# Designing a minibinder against a Rhizopus nucleotide hydrolase

The target is oxidized purine nucleoside triphosphate hydrolase from Rhizopus.

Target sequence: MPLITSQKQLTLILTLDRKERKVLLGMKKRGFGVGKYNGFGGKVEKGETIEEGAKRELLEEAGIEALDMHQVAINLFTFENDPVGLQVHIYVVESFKGEPVETEEMKPEWFDYENIPFDQMWADDKQWFPFIIEHQQNFIGYFHFAQDQATILKQKIQMVDDKHVLTESDLKYVM

Starting binder sequence: QLKDATPEQRARLIELVQALMRYAYEGDEEGFARAMREYQEFLAANKNVPPPSSALFLLLSLLEDR

The two are predicted to dock like this:
């Protein structure tokens, strides 16, 4: 069990069209990760809740206003010889106002569930995306990476009841 | 092709990520930009190396855009 002395909270939003079976991802247009896809998200600012931060990031990065939002997962990322853990709080939005807007940083694109571009995404995404987009299962995930920041040394995903309100204390079930 | 990084590739990845985090902590914008460019170039030249975690992407993107 790694020794974690602090954890940073990040948000990730997946906007879904469940009827058409599509997910909205953003293609990074410049900087780190250019040409790669991810959901929308970022840091939680001082004075806002995690959900408020997620809604703000979605509006800033994709130009859409969430009309609903619910948390479906928490992924804890830890790194060999690093006491800082990263908690990614994952939300789903199924109803929104506005249309996705391309910015100088991000290009929103809809993808069919069957055509998620995992080979243009990140090391862990294909391990947990299906639980959200295809199965509507809530979970707690744990991903322990090597010092190289790219090799997964250990992973665990624990399904949770969809009526269970996710909190940081649930991380104990995957650590 | 195998997607496992060689020991040499791993050492370089560790060096690059550690430099990124150090420059971000120090507020050295020029150093961060150089390290980011080197990291991106390394990943492009070494396609057998898996990309980093989605969490590291989010964090580094946030630090880059500060």
């Amino acid at each position: 069990m790694p020794l974690i002395t602090s954890q940073k909270q990040l948000t990730l939003i997946l906007t879904l069209d469940r009827k058409e079976r599509k997910v909205l991802l953003g293609m990074k247009k410049r900087g780190f990760g250019v040409g790669k896809y991810n959901g929308f998200g970022g840091k939680v600012e001082k004075g806002e809740t995690i959900e408020e931060g997620a809604k703000r990031e979605l509006l800033e990065e994709a130009g859409i206003e969430a009309l609903d939002m619910h948390q479906v997962a928490i992924n804890l990322f830890t790194f060999e010889n690093d006491p800082v853990g990263l908690q990614v709080h994952i939300y789903v939005v199924e109803s929104f106002k506005g249309e996705p807007v391309e910015t100088e940083e991000m290009k929103p694109e809809w993808f069919d569930y069957e055509n998620i571009p995992f080979d243009q995404m990140w090391a862990d995404d294909k391990q947990w995306f299906p639980f959200i987009i295809e199965h509507q299962q809530n979970f707690i995930g744990y991903f322990h990476f090597a010092q190289d920041q790219a090799t997964i040394l250990k992973q665990k995903i624990q399904m949770v009841d969809d009526k269970h309100v996710l909190t940081e204390s649930d991380l104990k079930y995957v650590m | 092709q195998l997607k496992d990084a060689t020991p040499e590739q791993r050492a370089r990845l560790i060096e690059l990520v550690q430099a990124l985090m150090r420059y971000a902590y120090e507020g050295d914008e020029e150093g961060f930009a150089r390290a980011m460019r080197e990291y991106q170039e390394f990943l492009a030249a070494n396609k057998n190396v898996p990309p980093p975690s989605s969490a590291l992407f989010l964090l580094l993107s946030l630090l880059e855009d500060r």

All structures and binding outcomes here are computed predictions, and none comes from an experiment.

## Design 1: Glu64Val

Glu64Val is predicted to destabilize the complex severely relative to the starting binder, our first reference. Glu64, in the binder's final loop, forms a salt bridge with target Lys28 and a hydrogen bond to the backbone of target Phe32. Valine's side chain can make neither, which may explain why no reliable binding pose emerges. Glu64 stays.

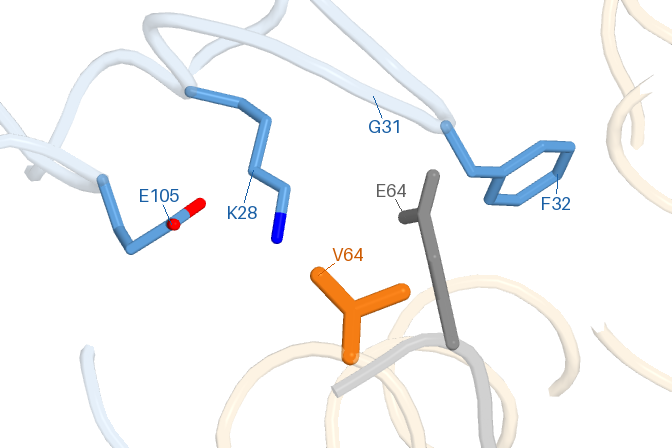
Glu64Val, with the old side chain gray, the new one orange, and target Lys28, Gly31, Phe32 and Glu105 blue. These views use one predicted model apiece and draw its polar contacts as dashes; the description keeps to bonds found in a majority of the models.

## Design 2: Ser53Phe

Ser53Phe is predicted to diminish binding sharply and is dropped. Just before helix 3, Ser53 sits against target Phe77 and Phe145 and shares a backbone hydrogen bond with target Gln149. The variant cannot be placed with confidence, suggesting that this aromatic neighborhood lacks room for another ring.

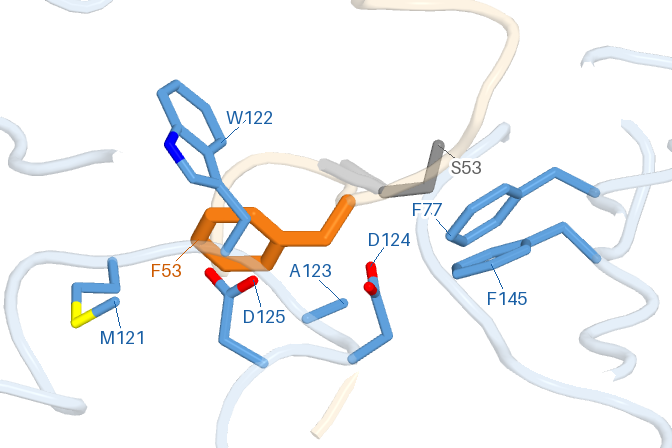
Ser53Phe laid onto the reference pose, near target Phe77, Trp122 and Phe145.

## Design 3: Tyr39Val

With Tyr39Val, the predicted complex is far less stable, so the reference stands. Tyr39 reaches from helix 2 to target Phe32. Valine is shorter and less suited to helices, so it may give up that contact, although its pose is too uncertain to tell.

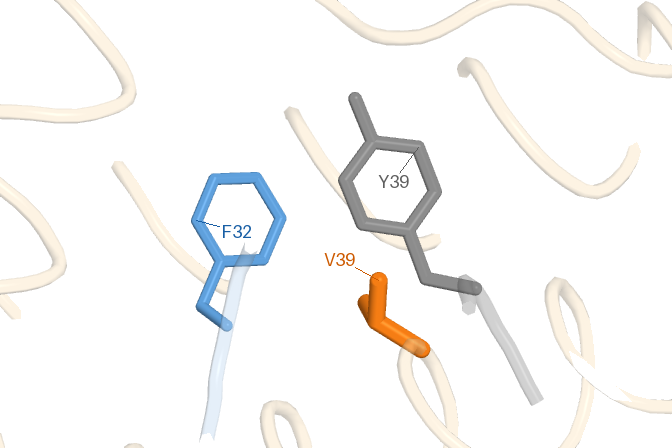
Tyr39Val beside target Phe32.

## Design 4: Leu62Tyr

Leu62Tyr is predicted to boost binding and gives the new reference. Leu62, in helix 3, contacts only target Lys43. Tyrosine keeps that contact, adds target Gly42 and hydrogen-bonds to target Glu45. A longer side chain with a polar tip seems to suit this charged patch. Binder Leu58 and Leu59 also pick up target Gly41 and Leu10, respectively.

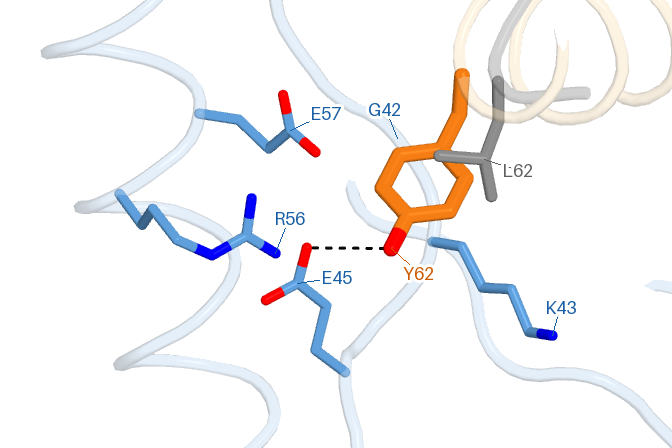
Leu62Tyr with target Gly42, Lys43 and Glu45.

## Design 5: Ala55Leu

Ala55Leu is predicted to destabilize the complex greatly, and alanine is retained. Its methyl group, on helix 3, rests against target Phe77 and Leu86. Leucine matches their hydrophobic character yet yields no dependable pose, so size is the likely problem.

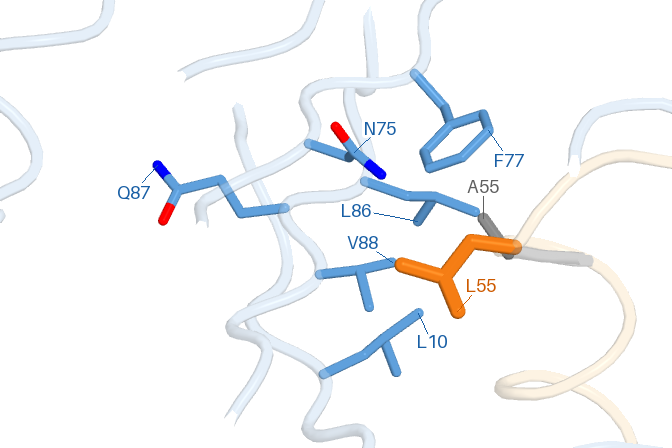
Ala55Leu overlaid on the reference pose, among target Phe77, Leu86 and Val88.

## Design 6: Met21Ile

Met21Ile leaves predicted binding essentially unchanged and is not kept. Met21, in helix 1, has no consistent partner, whereas isoleucine meets target Gln149. The binder shifts, gaining hydrogen bonds to the target backbone at Gln147 and Gln149, while its Tyr25 leaves target Lys8 and Val84 and its Pro51 leaves target Trp122. Gains and losses plausibly cancel.

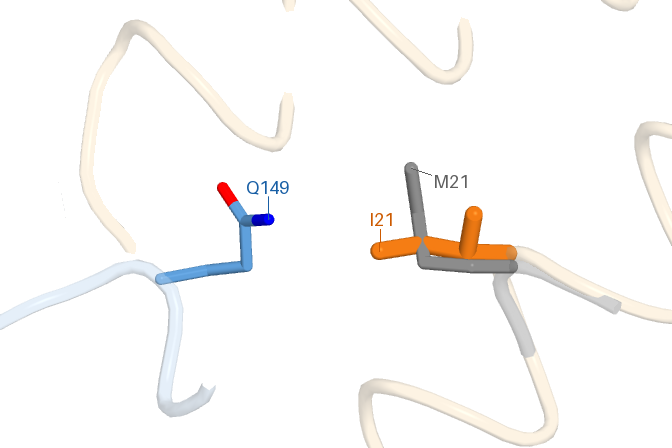
Met21Ile beside target Gln149, with the old binder laid onto the new pose.

## Design 7: Ser61Asp

Predicted binding diminishes steeply with Ser61Asp, which is discarded. Ser61, in helix 3, hydrogen-bonds to target Lys28. Aspartate turns this into a salt bridge but also brings its negative charge close to target Glu61. That repulsion may outweigh the new attraction, and binder Tyr25 and Tyr62 lose some packing too.

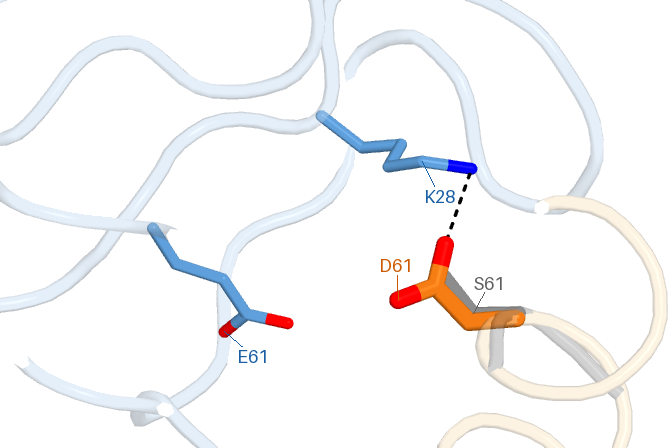
Ser61Asp with target Lys28 and Glu61.

## Design 8: Arg10His and Leu60Glu

Together, Arg10His and Leu60Glu are predicted to destabilize the complex strongly, and neither is kept. In the reference, Arg10 of helix 1 forms a salt bridge with target Asp148, and Leu60 of helix 3 lies against target Phe32. The variant has no trustworthy pose. Mostly neutral histidine could lose the bridge, and glutamate is a poor match for a nonpolar ring, so either may be responsible.

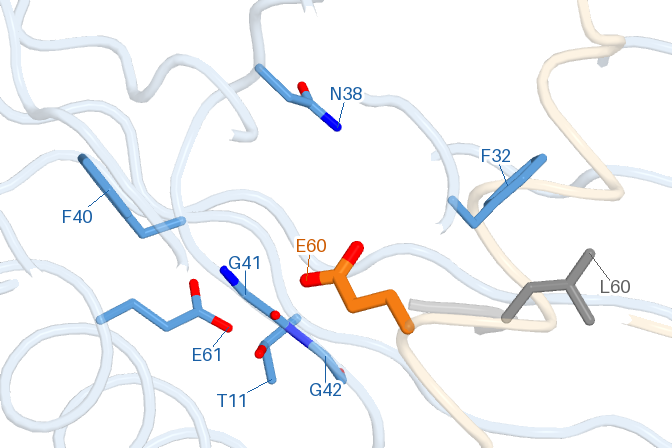
Leu60Glu laid onto the reference pose, near target Phe32, Asn38 and Glu61.

## Design 9: Phe57Arg, Leu58Phe and Leu60Ala

The helix 3 substitutions Phe57Arg, Leu58Phe and Leu60Ala are predicted to diminish binding greatly, leaving the reference in place. Phe57 contacts target Lys28, Phe32, Asn38 and Trp122, Leu58 contacts target Leu12, Gly41 and Val88, and Leu60 contacts target Phe32. No clear pose survives. Arginine might repel the lysine, and alanine offers less hydrophobic surface, but the three effects cannot be separated.

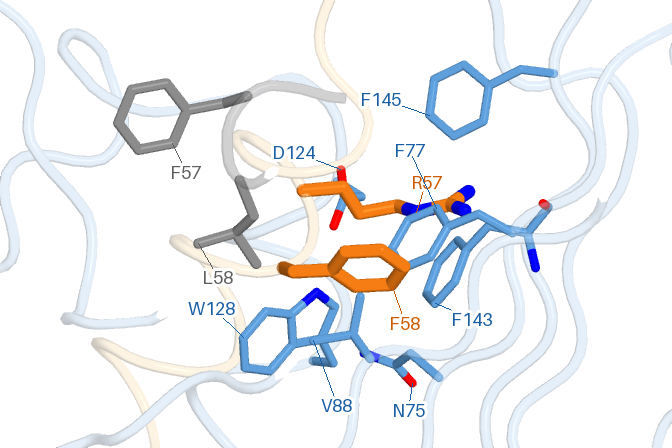
Leu58Phe and Phe57Arg overlaid on the reference pose, with target Phe77, Val88, Asp124 and Phe145.

## Design 10: Leu13Arg, Ile14His and Leu56Ala

Combining Leu13Arg, Ile14His and Leu56Ala severely destabilizes the predicted complex, and all three are dropped. The original side chains, from helices 1 and 3, cover the target loop from Gln147 to Gln149. Polar or shorter replacements may undo that packing, though the variant's placement is too doubtful to show it.

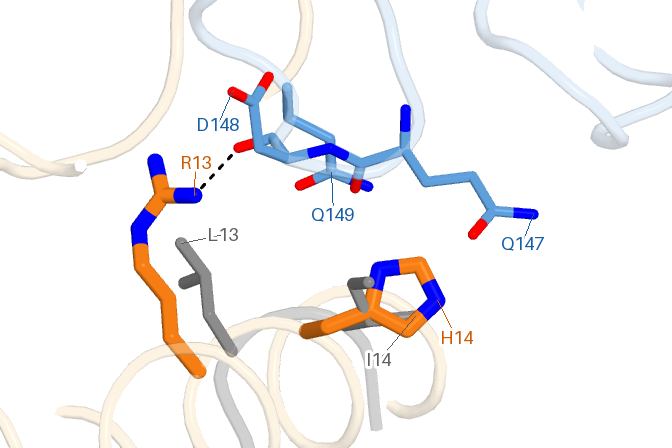
Ile14His and Leu13Arg beside target Gln147, Asp148 and Gln149.

## Design 11: Phe57Tyr and Leu59His

Phe57Tyr and Leu59His are predicted to stabilize the complex, and both join the reference. Tyr57 keeps target Lys28, Phe32 and Trp122 but lets go of Asn38. His59 keeps target Leu86, trades Leu10 for Phe79 and Val84, and hydrogen-bonds to target Gln149. A ring that both packs and bonds may suit this mixed surface.

The pose also shifts, bringing binder Ala55 against target Phe79 and Phe145 and letting the hydroxyl of binder Ser53 bond to the target backbone at Gln149. Neither substitution can be credited alone.

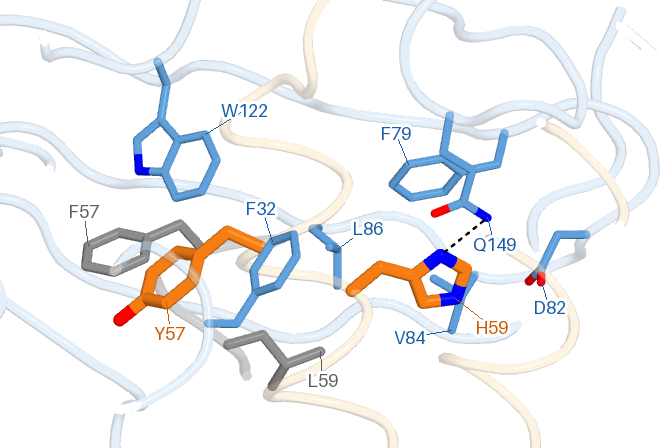
Phe57Tyr and Leu59His among target Phe32, Phe79, Leu86, Trp122 and Gln149.

## Design 12: Pro51Thr, Ser53Trp and Tyr57Val

Pro51Thr, Ser53Trp and Tyr57Val are predicted to diminish binding drastically and are set aside. Loop residue Pro51 only grazes the target, but Ser53 fits against target Phe145, and Tyr57 contacts target Phe32 and Trp122. The variant finds no convincing pose. Crowding by tryptophan would echo design 2, although lost aromatic packing or a looser loop could also contribute.

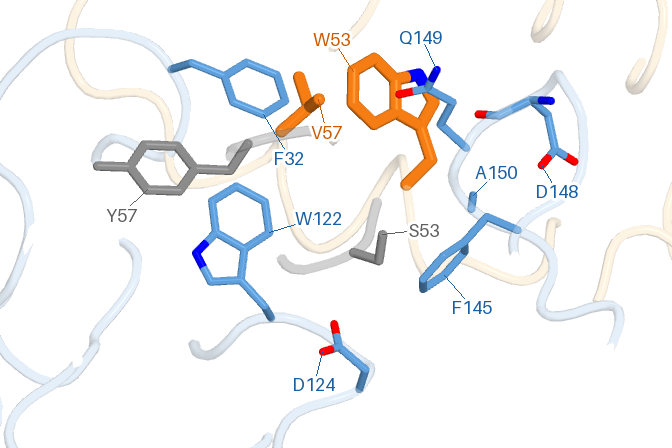
Ser53Trp and Tyr57Val laid onto the reference pose, with target Phe32, Trp122 and Phe145.

## Design 13: Ser53Ala, His59Leu and Tyr62Leu

Ser53Ala, with the reversions His59Leu and Tyr62Leu, is predicted to destabilize the complex markedly, so the reference holds. In a shifted pose, Ala53 gains target Phe77 and Phe79, but positions 53 and 59 both lose their side-chain hydrogen bonds to target Gln149. Position 62 exchanges target Lys8 and Val84 for Lys43. The new packing and a backbone hydrogen bond from Ala53 apparently fail to compensate.

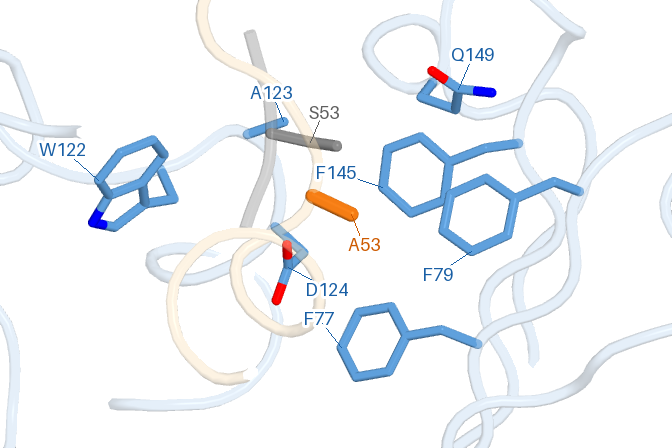
Ser53Ala near target Phe77, Phe79, Phe145 and Gln149.

## Design 14: Leu13Phe and Leu56Met

Pairing Leu13Phe with Leu56Met greatly diminishes predicted binding, and both leucines stay. Leu13 touches target Asp148, while Leu56 touches target Phe32 and Gln149. Both replacements remain hydrophobic, so shape may matter, but without a credible pose the cause is unresolved.

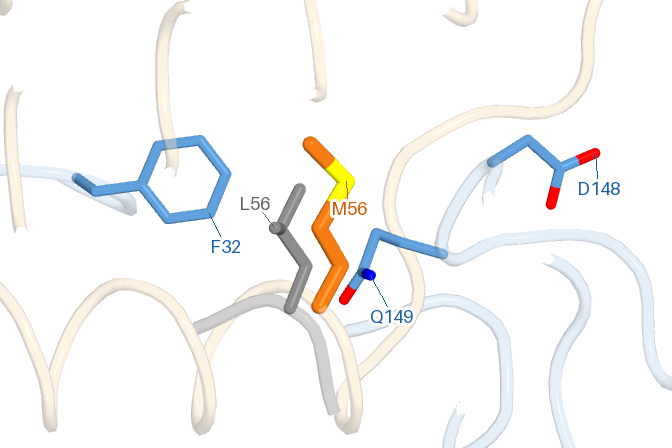
Leu56Met with target Phe32, Asp148 and Gln149.

## Design 15: Pro52Ala and Ser53Ala

The loop substitutions Pro52Ala and Ser53Ala are predicted to destabilize the complex severely and are discarded. Pro52 lies against target Trp122, which Ala52 merely brushes. Ala53 keeps target Phe145 and adds Asp124, but lacks the hydroxyl that bonds to target Gln149. Proline's packing and rigidity, serine's hydrogen bond, or both probably help seat this loop.

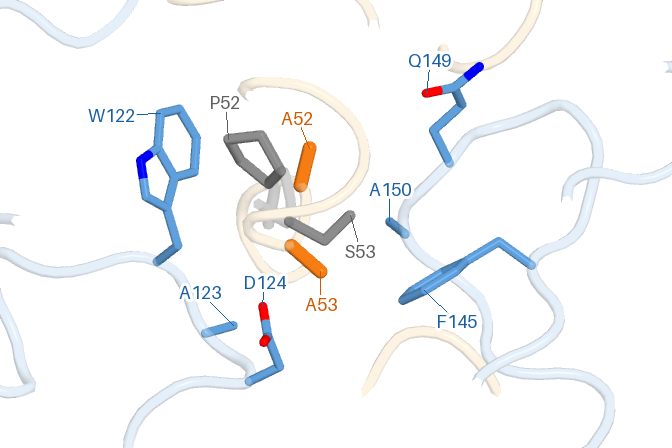
Ser53Ala and Pro52Ala near target Trp122, Asp124, Phe145 and Gln149.

## Design 16: Tyr25Ala, Met36Leu and Leu58Phe

Tyr25Ala, Met36Leu and Leu58Phe are predicted to boost binding, and this design becomes the reference. Position 25, in helix 1, has no lasting contact before or after, and position 36, in helix 2, stays on target Phe32. Leu58 reaches only target Phe77, whereas Phe58 also meets target Leu10, Leu12 and Val88. The binder backbone at Tyr62 and Glu64 gains hydrogen bonds to target Lys43.

Fuller hydrophobic packing is a plausible cause, though Leu58Phe is never tested alone. Its presence in design 9 shows why a combination says little about each member.

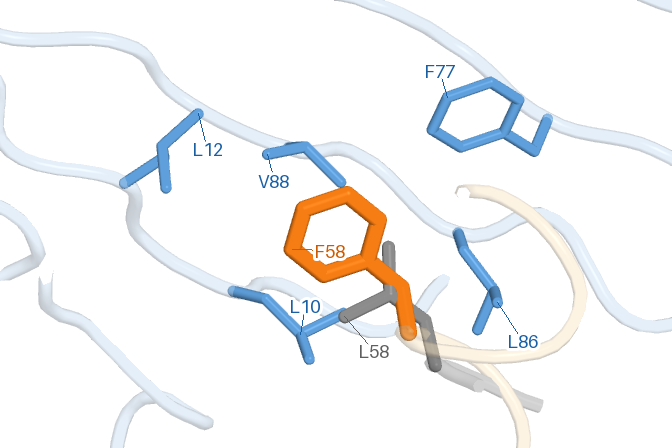
Leu58Phe among target Leu10, Leu12, Phe77, Leu86 and Val88.

## Design 17: Leu56Phe and Asp65Asn

With Leu56Phe and Asp65Asn, predicted stability is about the same, and neither is adopted. Phe56 touches target Phe32 and Gln149 just as leucine does, and loop position 65 has no regular partner in either form. Tolerance of a ring at 56 hints that Leu13Phe is the costlier change in design 14.

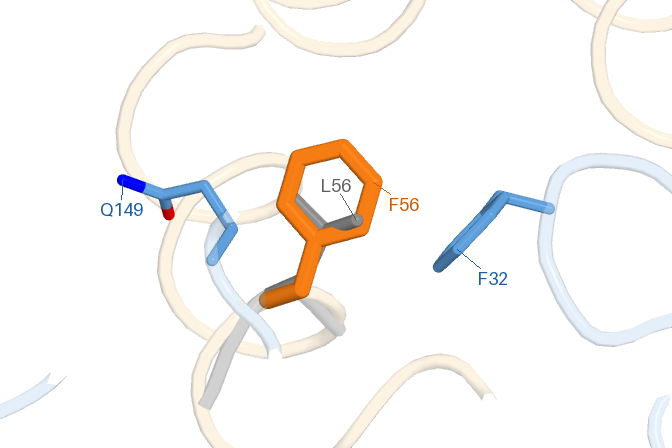
Leu56Phe beside target Phe32 and Gln149.

## What this target wants from a binder

Design 16 is the best overall, with predicted binding far above that of the start. It carries Tyr25Ala, Met36Leu, Phe57Tyr, Leu58Phe, Leu59His and Leu62Tyr.

Final binder sequence: QLKDATPEQRARLIELVQALMRYAAEGDEEGFARALREYQEFLAANKNVPPPSSALYFHLSYLEDR

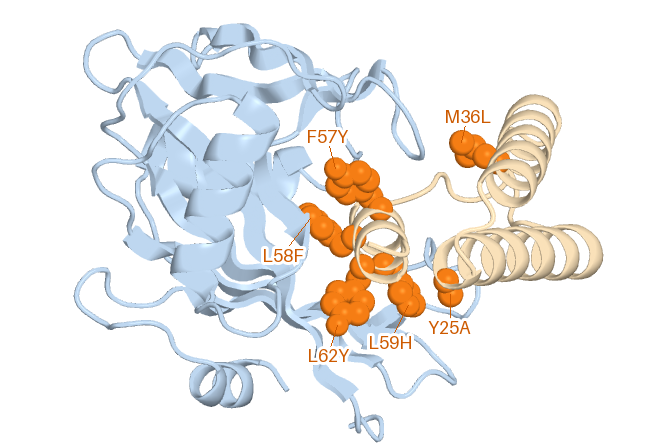
The final complex, with the target pale blue, the binder pale orange and side chains that differ from the start as orange spheres.

The predictions favor an interface centered on helix 3 and the loop before it. Pro52 rests on target Trp122, Ser54 hydrogen-bonds to target Asp124, and small Ser53 and Ala55 fit against the target's cluster of Phe77, Phe79 and Phe145. The favored combinations place an aromatic ring at 57, a large hydrophobic one at 58, and rings capable of hydrogen bonding at 59 and 62. Binder Leu36, Tyr39, Leu56 and Leu60 supply nonpolar surface around target Phe32, while aliphatic Leu13, Ile14 and Val17 line the target loop around Asp148.

The predictions disfavor bulk at binder positions 53 and 55, valine in place of Tyr39 or Glu64, and negative charge at 61. They also argue against combinations that remove the Ser53 hydroxyl or put charged or much smaller side chains beside target Phe32.